A nanobody against a retrotransposon gag domain-containing protein

The target is a retrotransposon gag domain-containing protein from the gambiae species complex. Its site is formed mainly by helices, with some loop residues, and mixes acidic and basic side chains with exposed valines and a tyrosine.

Target sequence: MPNIRFTAPAPTHQQQQQQQSDEEDASFSSSKDGLLTKLYQENQDMKAKIAELEGMIGQAKPFDATHVKALVQPFSGDDLMDIHTWLAKLEDTFRVLKVGKTEQLVAACGLLTGNAEVFRRITTLKDYDDFRTKLVEEFRYNKLTDETIVKELRKHTLKDNNVHRYVLEMIERASGYAIAEIDLVDIIVDGLKDNSRNVVMLYGAKTIQELKVLLPRYKKRRINLASQ

Starting nanobody sequence: QLQLVESGGGLVQPGGSLRLSCEASGFPVSLSSMGWYRQAPGKQRELVAFINYDGDLTYADSVKGRFTISRDNAKNTVYLQMNSLRPEDTAIYYCAKGRSPSFPESLELLMYWGKGTPVTVSS

This is the structural model for those sequences.
């Protein structure tokens, strides 16, 4: 069998066996059946190739930076986010989403805000590797000390009764810093600014996971206090 | 590994003074809520003085004006200056790391304790 330009199923043996049933009409009928079998096989080969190509077209979707923006927070260069921690998360996301090298630069630049966006505007960036190198050099000294990060974390408090979002934001802000998990729990719970007895249950948590387990019950009791 | 080591206890006459020290390791005192507690023989452990993470101070009524809690962040140490000591101040004094700034009297919210340092006030 020559080359396979197509991945196609073999013709059915039933069609080939049918071609052997008659002598003279079978000879004439076998000639037509042979041609029809050949055309049927070519049609099946073409259908298999079309399906393969359609699969490849579906896989070659246009890149949409919205998927990266949904998974990676913006980098401003003027807040708590450490540049190395941010780049690690960005590059992990590129790996998971299989973002091509050209698209990596576009997506990365689209995530810059604040001071980093100004820096991007005044800086020639050739590719993603150049982006990484230049951003690290510009912003590597912005990381807070562990003492300073705790003071900054304590400034962020619950403001709008969305306890779950507040907890996640605190975890995000603490990312990349060496804070004992029990201390982070205490910082988070202190930031609820709840002086009622209901908050005491949350101080029983020693880990973020334990805190998350207690939050649904706390939230129910917090709502009841607001009705008083 | 968290550790709290108290020192500075001893025997003193009524009206005397002592300074207790609590040296912490494994966490920064400057970012923590810390307290001194005491336990006399046959009695429950009770709050003496508390400094929360932002510097707010709480004292038991029985020691107000006589005792001062402070911290030295460079030495990672909490102090209790005890002046005008009375026989009823006789107890084992414990340093503790607190969790709640709002409930320093709630002993169940204290996770880490020192071994204690004895203070005896007698003539």
């Amino acid at each position: 069998m020559p080359n396979i330009r197509f991945t196609a199923p073999a013709p059915t043996h039933q069609q080939q066996q049918q071609q052997q049933s008659d002598e003279e009409d079978a000879s004439f009928s076998s000639s037509k059946d042979g041609l029809l079998t050949k055309l049927y096989q070519e049609n099946q080969d073409m259908k298999a190739k079309i399906a393969e190509l359609e699969g490849m077209i579906g896989q070659a979707k246009p890149f949409d930076a919205t998927h990266v923006k949904a998974l990676v927070q913006p980098f401003s260069g003027d807040d708590l986010m450490d540049i190395h921690t941010w780049l690690a998360k960005l590059e992990d996301t590129f790996r998971v989403l299989k973002v091509g090298k050209t698209e990596q630069l576009v997506a990365a630049c689209g995530l810059l805000t604040g001071n980093a966006e100004v820096f991007r505007r005044i800086t020639t960036l050739k590719d993603y590797d150049d982006f990484r190198t230049k951003l690290v050099e510009e912003f590597r000294y912005n990381k807070l000390t562990d003492e300073t990060i705790v003071k900054e974390l304590r400034k962020h408090t619950l403001k709008d009764n969305n306890v779950h979002r507040y907890v996640l934001e605190m975890i995000e802000r603490a990312s990349g810093y060496a804070i004992a998990e029990i201390d982070l729990v205490d910082i988070i719970v202190d930031g609820l600014k709840d002086n009622s007895r209901n908050v005491v249950m949350l101080y029983g948590a020693k880990t973020i996971q334990e805190l998350k387990v207690l939050l649904p019950r706390y939230k129910k009791r917090r709502i009841n206090l607001a009705s008083q | 590994q968290l550790q709290l080591v108290e020192s500075g206890g001893g025997l003193v006459q009524p009206g005397g003074s002592l300074r207790l020290s609590c040296e912490a390791s494994g966490f920064p005192v400057s970012l923590s809520s810390m307290g001194w507690y005491r336990q006399a023989p046959g009695k429950q452990r009770e709050l003496v003085a508390f400094i929360n993470y932002d510097g707010d101070l709480t004292y038991a009524d029985s020691v107000k004006g006589r005792f001062t809690i402070s911290r030295d962040n460079a030495k990672n140490t909490v102090y209790l200056q005890m002046n005008s000591l009375r026989p009823e101040d006789t107890a084992i004094y414990y340093c503790a790391k607190g969790r709640s700034p709002s409930f320093p009297e709630s002993l169940e919210l204290l996770m880490y304790w020192g071994k204690g340092t004895p203070v005896t006030v007698s003539s």

All structures and outcomes here are computed, so the ranking reflects predictions and no measured affinity. Numbering is sequential along each chain, without an antibody scheme. The nanobody has 123 residues, and every higher number belongs to the target.

In the starting model, L31 of CDR1 lies against target E147 and V150, and Y53 of CDR2 against R154 and D190. CDR3 supplies the remaining contacts, reaching from target I182 to A205.

1. The CDR3 variant R99H/L109V scores far below the starting design. In the original, R99 forms a salt bridge with target D186, hydrogen-bonds to the backbone of Y203 and A205, and rests against I182 and Y203, while L109 touches V200. The variant cannot be placed reliably on the target. Histidine, shorter and mostly neutral, probably cannot replace those arginine contacts, although the effects of the two edits are not separated.

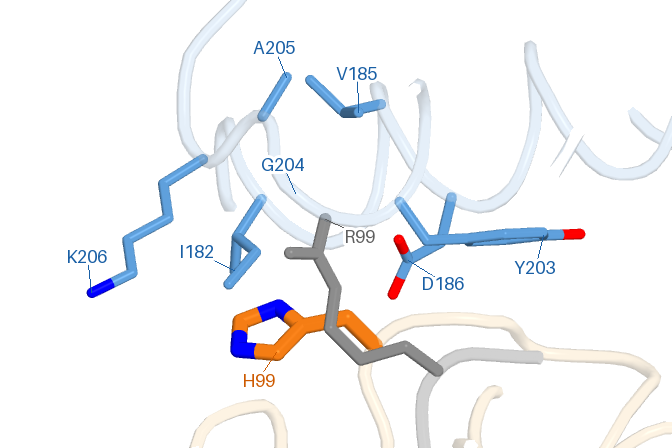
R99H laid onto the earlier design's pose near target I182, D186, Y203 and A205, with the old side chain gray, the new one orange and target residues blue. Only one of the repeated predictions is pictured each time, with dashes for its possible hydrogen bonds; the discussion ignores those that don't recur across predictions.

2. With S100T, predicted binding is much weaker than at the start. S100 of CDR3 sits against target Y203, and the threonine variant has no dependable binding geometry. The added methyl group may crowd this contact or alter the loop's shape.

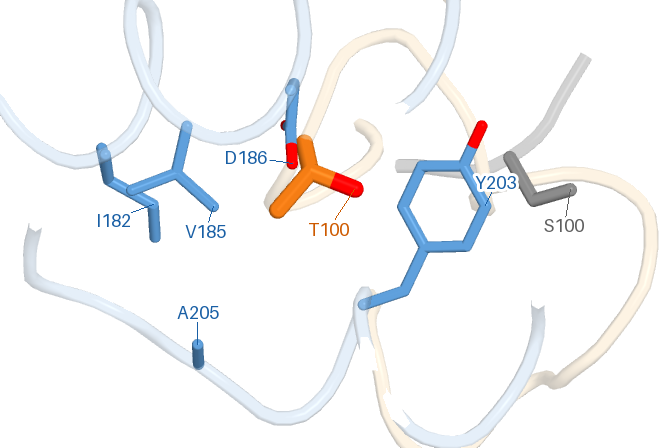
S100T laid onto the earlier design's pose, with target I182, D186 and Y203.

3. R99D/L109M greatly reduces predicted binding relative to the start. The modelled complex is uncertain, but in the original arrangement aspartate would put a negative charge near target D186, plausibly exchanging attraction for repulsion. What methionine does near target V200 cannot be judged separately.

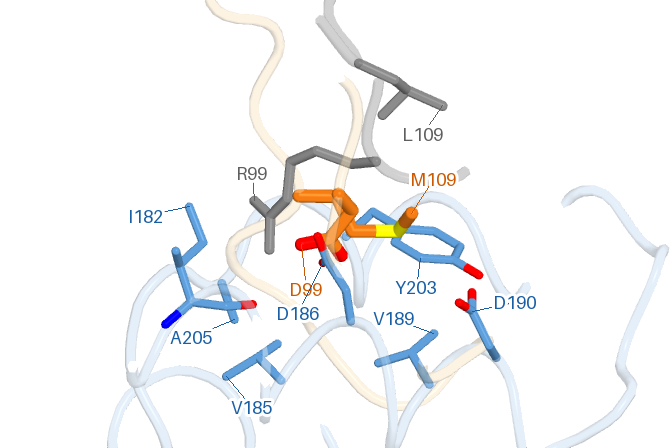
R99D/L109M laid onto the earlier design's pose, with target I182, D186, D190 and Y203.

4. L31I, in CDR1, scores below the starting design. Leucine contacts target E147 and V150, and isoleucine offers the same nonpolar bulk with its branch nearer the backbone. The variant's placement is too uncertain for contacts to explain the loss.

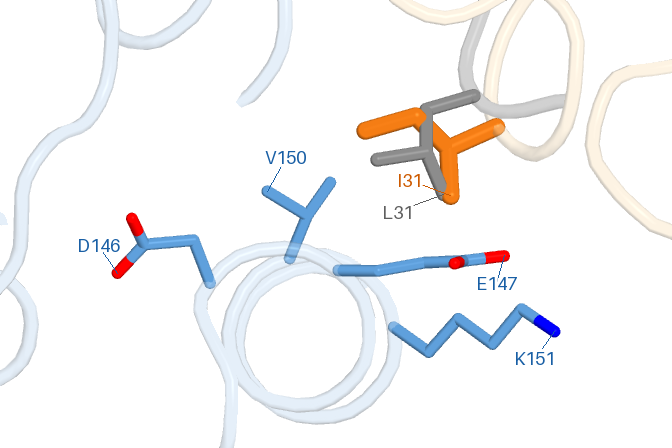
L31I beside target D146, E147, V150 and K151.

5. Predicted binding is weaker with S106L than without it. This CDR3 serine has no consistent target contact, and the leucine variant yields no trustworthy complex, so the cause is unclear. The starting sequence remains the best design so far.

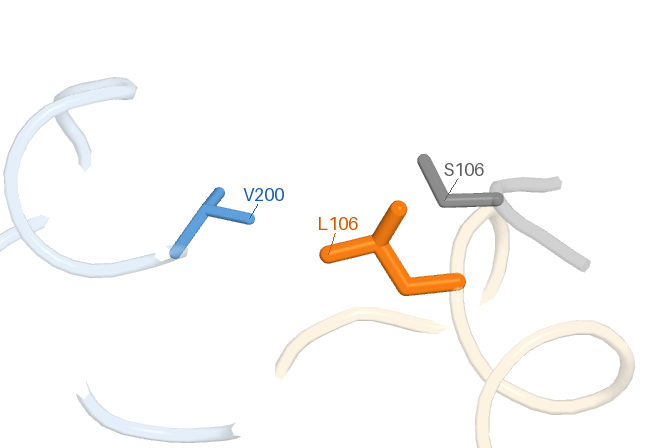
S106L with target V200.

6. R99Y scores far below the start. The model again fails to settle on a binding mode, this time with only the arginine changed. Tyrosine is large but cannot form a salt bridge with target D186. All three replacements are consistent with a need for arginine's charge and its hydrogen bonds to the target backbone.

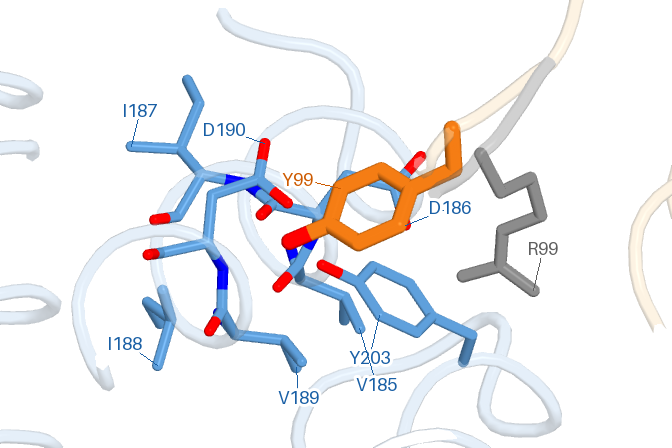
R99Y laid onto the earlier design's pose, with target V185, D186, D190 and Y203.

7. With M111Q, predicted binding is improved over the start. Methionine at this CDR3 position makes no lasting target contact, whereas glutamine lies against target I182. That contact may account for the gain, and a polar amide may also suit a partly exposed position. The variant becomes the best design so far.

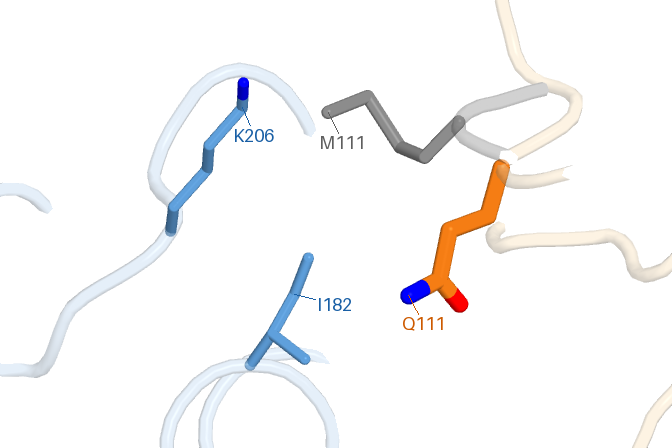
M111Q with target I182 and K206.

8. S106L, now added to M111Q, makes predicted binding much stronger. Where serine had no regular partner, leucine meets target R197 and V200, presumably covering the valine and the aliphatic part of the arginine. Elsewhere, the L31 backbone gains a hydrogen bond to target R154 and F103 reaches V199, while S102 loses its hydrogen bond to N195. Since the same edit was unfavorable in variant 5, its benefit appears to depend on Q111, which perhaps helps to seat the loop. Both edits are carried forward.

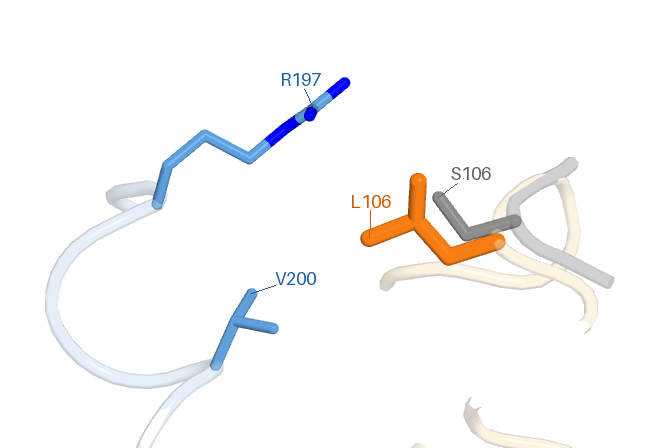
S106L with target R197 and V200.

9. L31Y scores below the best design so far, S106L/M111Q. In that design, L31 touches target E147, V150 and K151. Tyrosine keeps only V150 and the backbone hydrogen bond to R154, and in CDR3, F103 loses target V199 and L109 loses Y203. A broad ring seems to fit this helical surface less well than a compact aliphatic group.

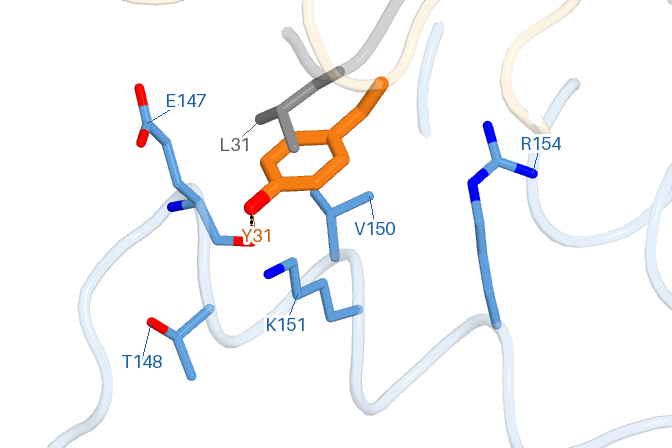
L31Y with target E147, V150, K151 and R154.

10. With L31H, predicted binding is reduced relative to S106L/M111Q. Histidine stays against target E147 and V150 and adds a hydrogen bond to the E147 backbone, but the K151 contact and the bond to R154 disappear. The new polar interaction apparently does not repay these losses.

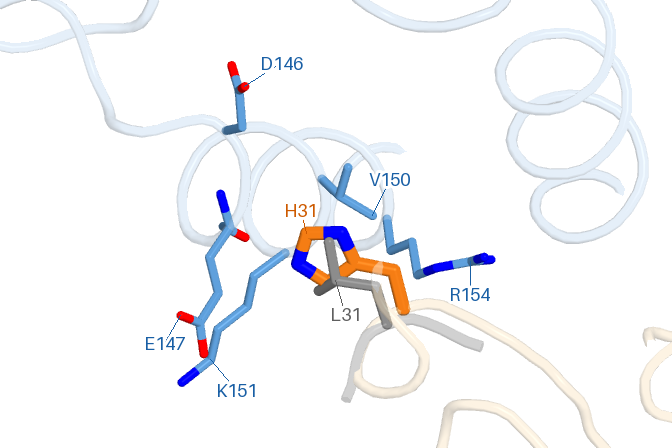
L31H with target E147, V150, K151 and R154.

11. L31R/L106K gives much weaker predicted binding than the best design so far. R31 retains target E147 and V150 but loses K151 and the bond to R154. K106 gives up leucine's nonpolar contacts and brings a positive charge close to target R197. S102 regains its bond to target N195, and L109 leaves Y203. Repulsion and lost packing at 106 are plausible contributors, but neither edit is tested alone.

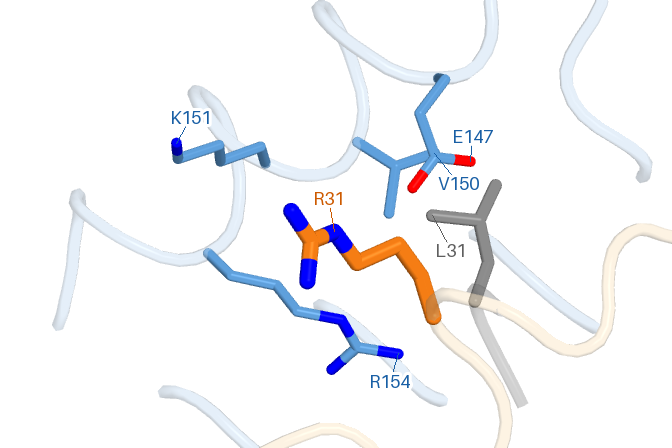
L31R with target E147, V150, K151 and R154.

12. The CDR1 pair L31I/S33N scores above S106L/M111Q. Isoleucine preserves leucine's contacts with target E147, V150 and K151, along with the backbone bond to R154. Residue 33 has no consistent target partner before or after, and F103 loses target V199, so the contacts do not explain the gain. L31I alone scored lower in variant 4, but on a different background, so neither edit can take the credit. Both are carried forward.

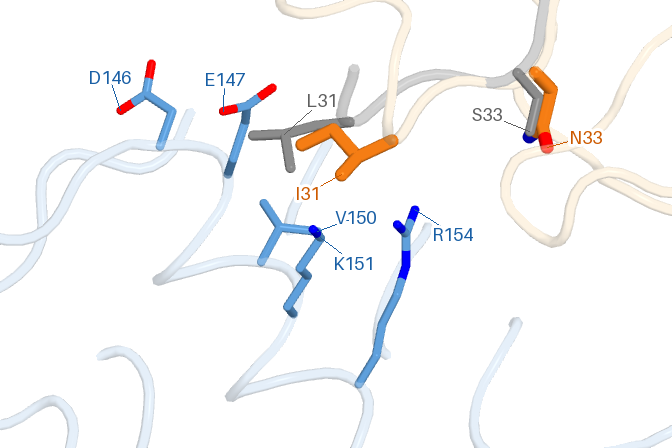
L31I/S33N with target E147, V150, K151 and R154.

13. D54E, in CDR2, leaves predicted binding essentially unchanged from variant 12. Aspartate has no regular target contact, while the longer glutamate forms a salt bridge with target K193; L109 also loses target Y203. An exposed ion pair often does little more than repay the cost of shedding water, which may be the case here. The edit is not kept.

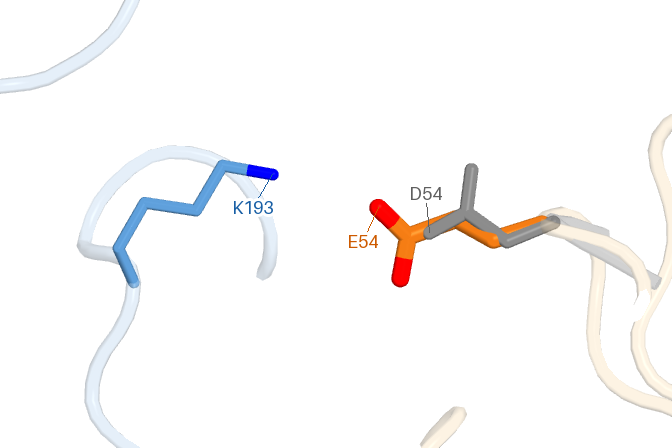
D54E with target K193.

14. G98S scores about level with the best design so far. Neither residue at this CDR3 position consistently touches the target. F103 regains target V199, while K97 loses its salt bridge to D183 and L109 its contact with V200. These shifts may offset one another, and glycine is retained.

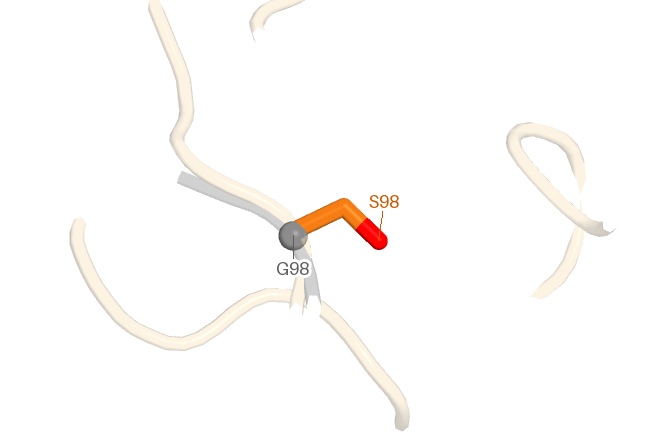
G98S, with no target residue close enough to be drawn.

The best design overall is variant 12, which carries L31I/S33N/S106L/M111Q. Its interface is modelled with confidence, and its predicted binding is much stronger than that of the start.

Final sequence: QLQLVESGGGLVQPGGSLRLSCEASGFPVSISNMGWYRQAPGKQRELVAFINYDGDLTYADSVKGRFTISRDNAKNTVYLQMNSLRPEDTAIYYCAKGRSPSFPELLELLQYWGKGTPVTVSS

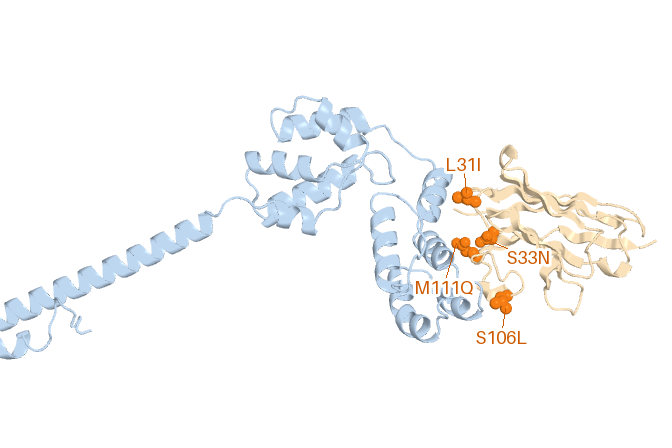
The whole final complex, with the target pale blue, the nanobody pale orange and the side chains of L31I/S33N/S106L/M111Q as orange spheres.

The predictions favor an interface carried mainly by CDR3. They favor arginine at binder position 99, pairing with target D186 and bonding to the backbone of Y203 and A205, with a small serine at 100 and glutamine at 111 beside target I182. With Q111 present, they favor leucine at 106, which joins F103 and L109 in a hydrophobic group around target V200. The final model also pairs binder K97 with D183 and binder E105 with R197, and keeps Y53 against R154 and D190, though none of these positions is edited.

At binder position 31, the preference is for a compact aliphatic side chain against target E147, V150 and K151, with isoleucine accompanied by N33 ranking highest. The predictions argue against replacing R99, putting threonine at 100, placing tyrosine or histidine at 31, or introducing positive charges at 31 and 106 together. They show no clear reward for an added salt bridge to target K193.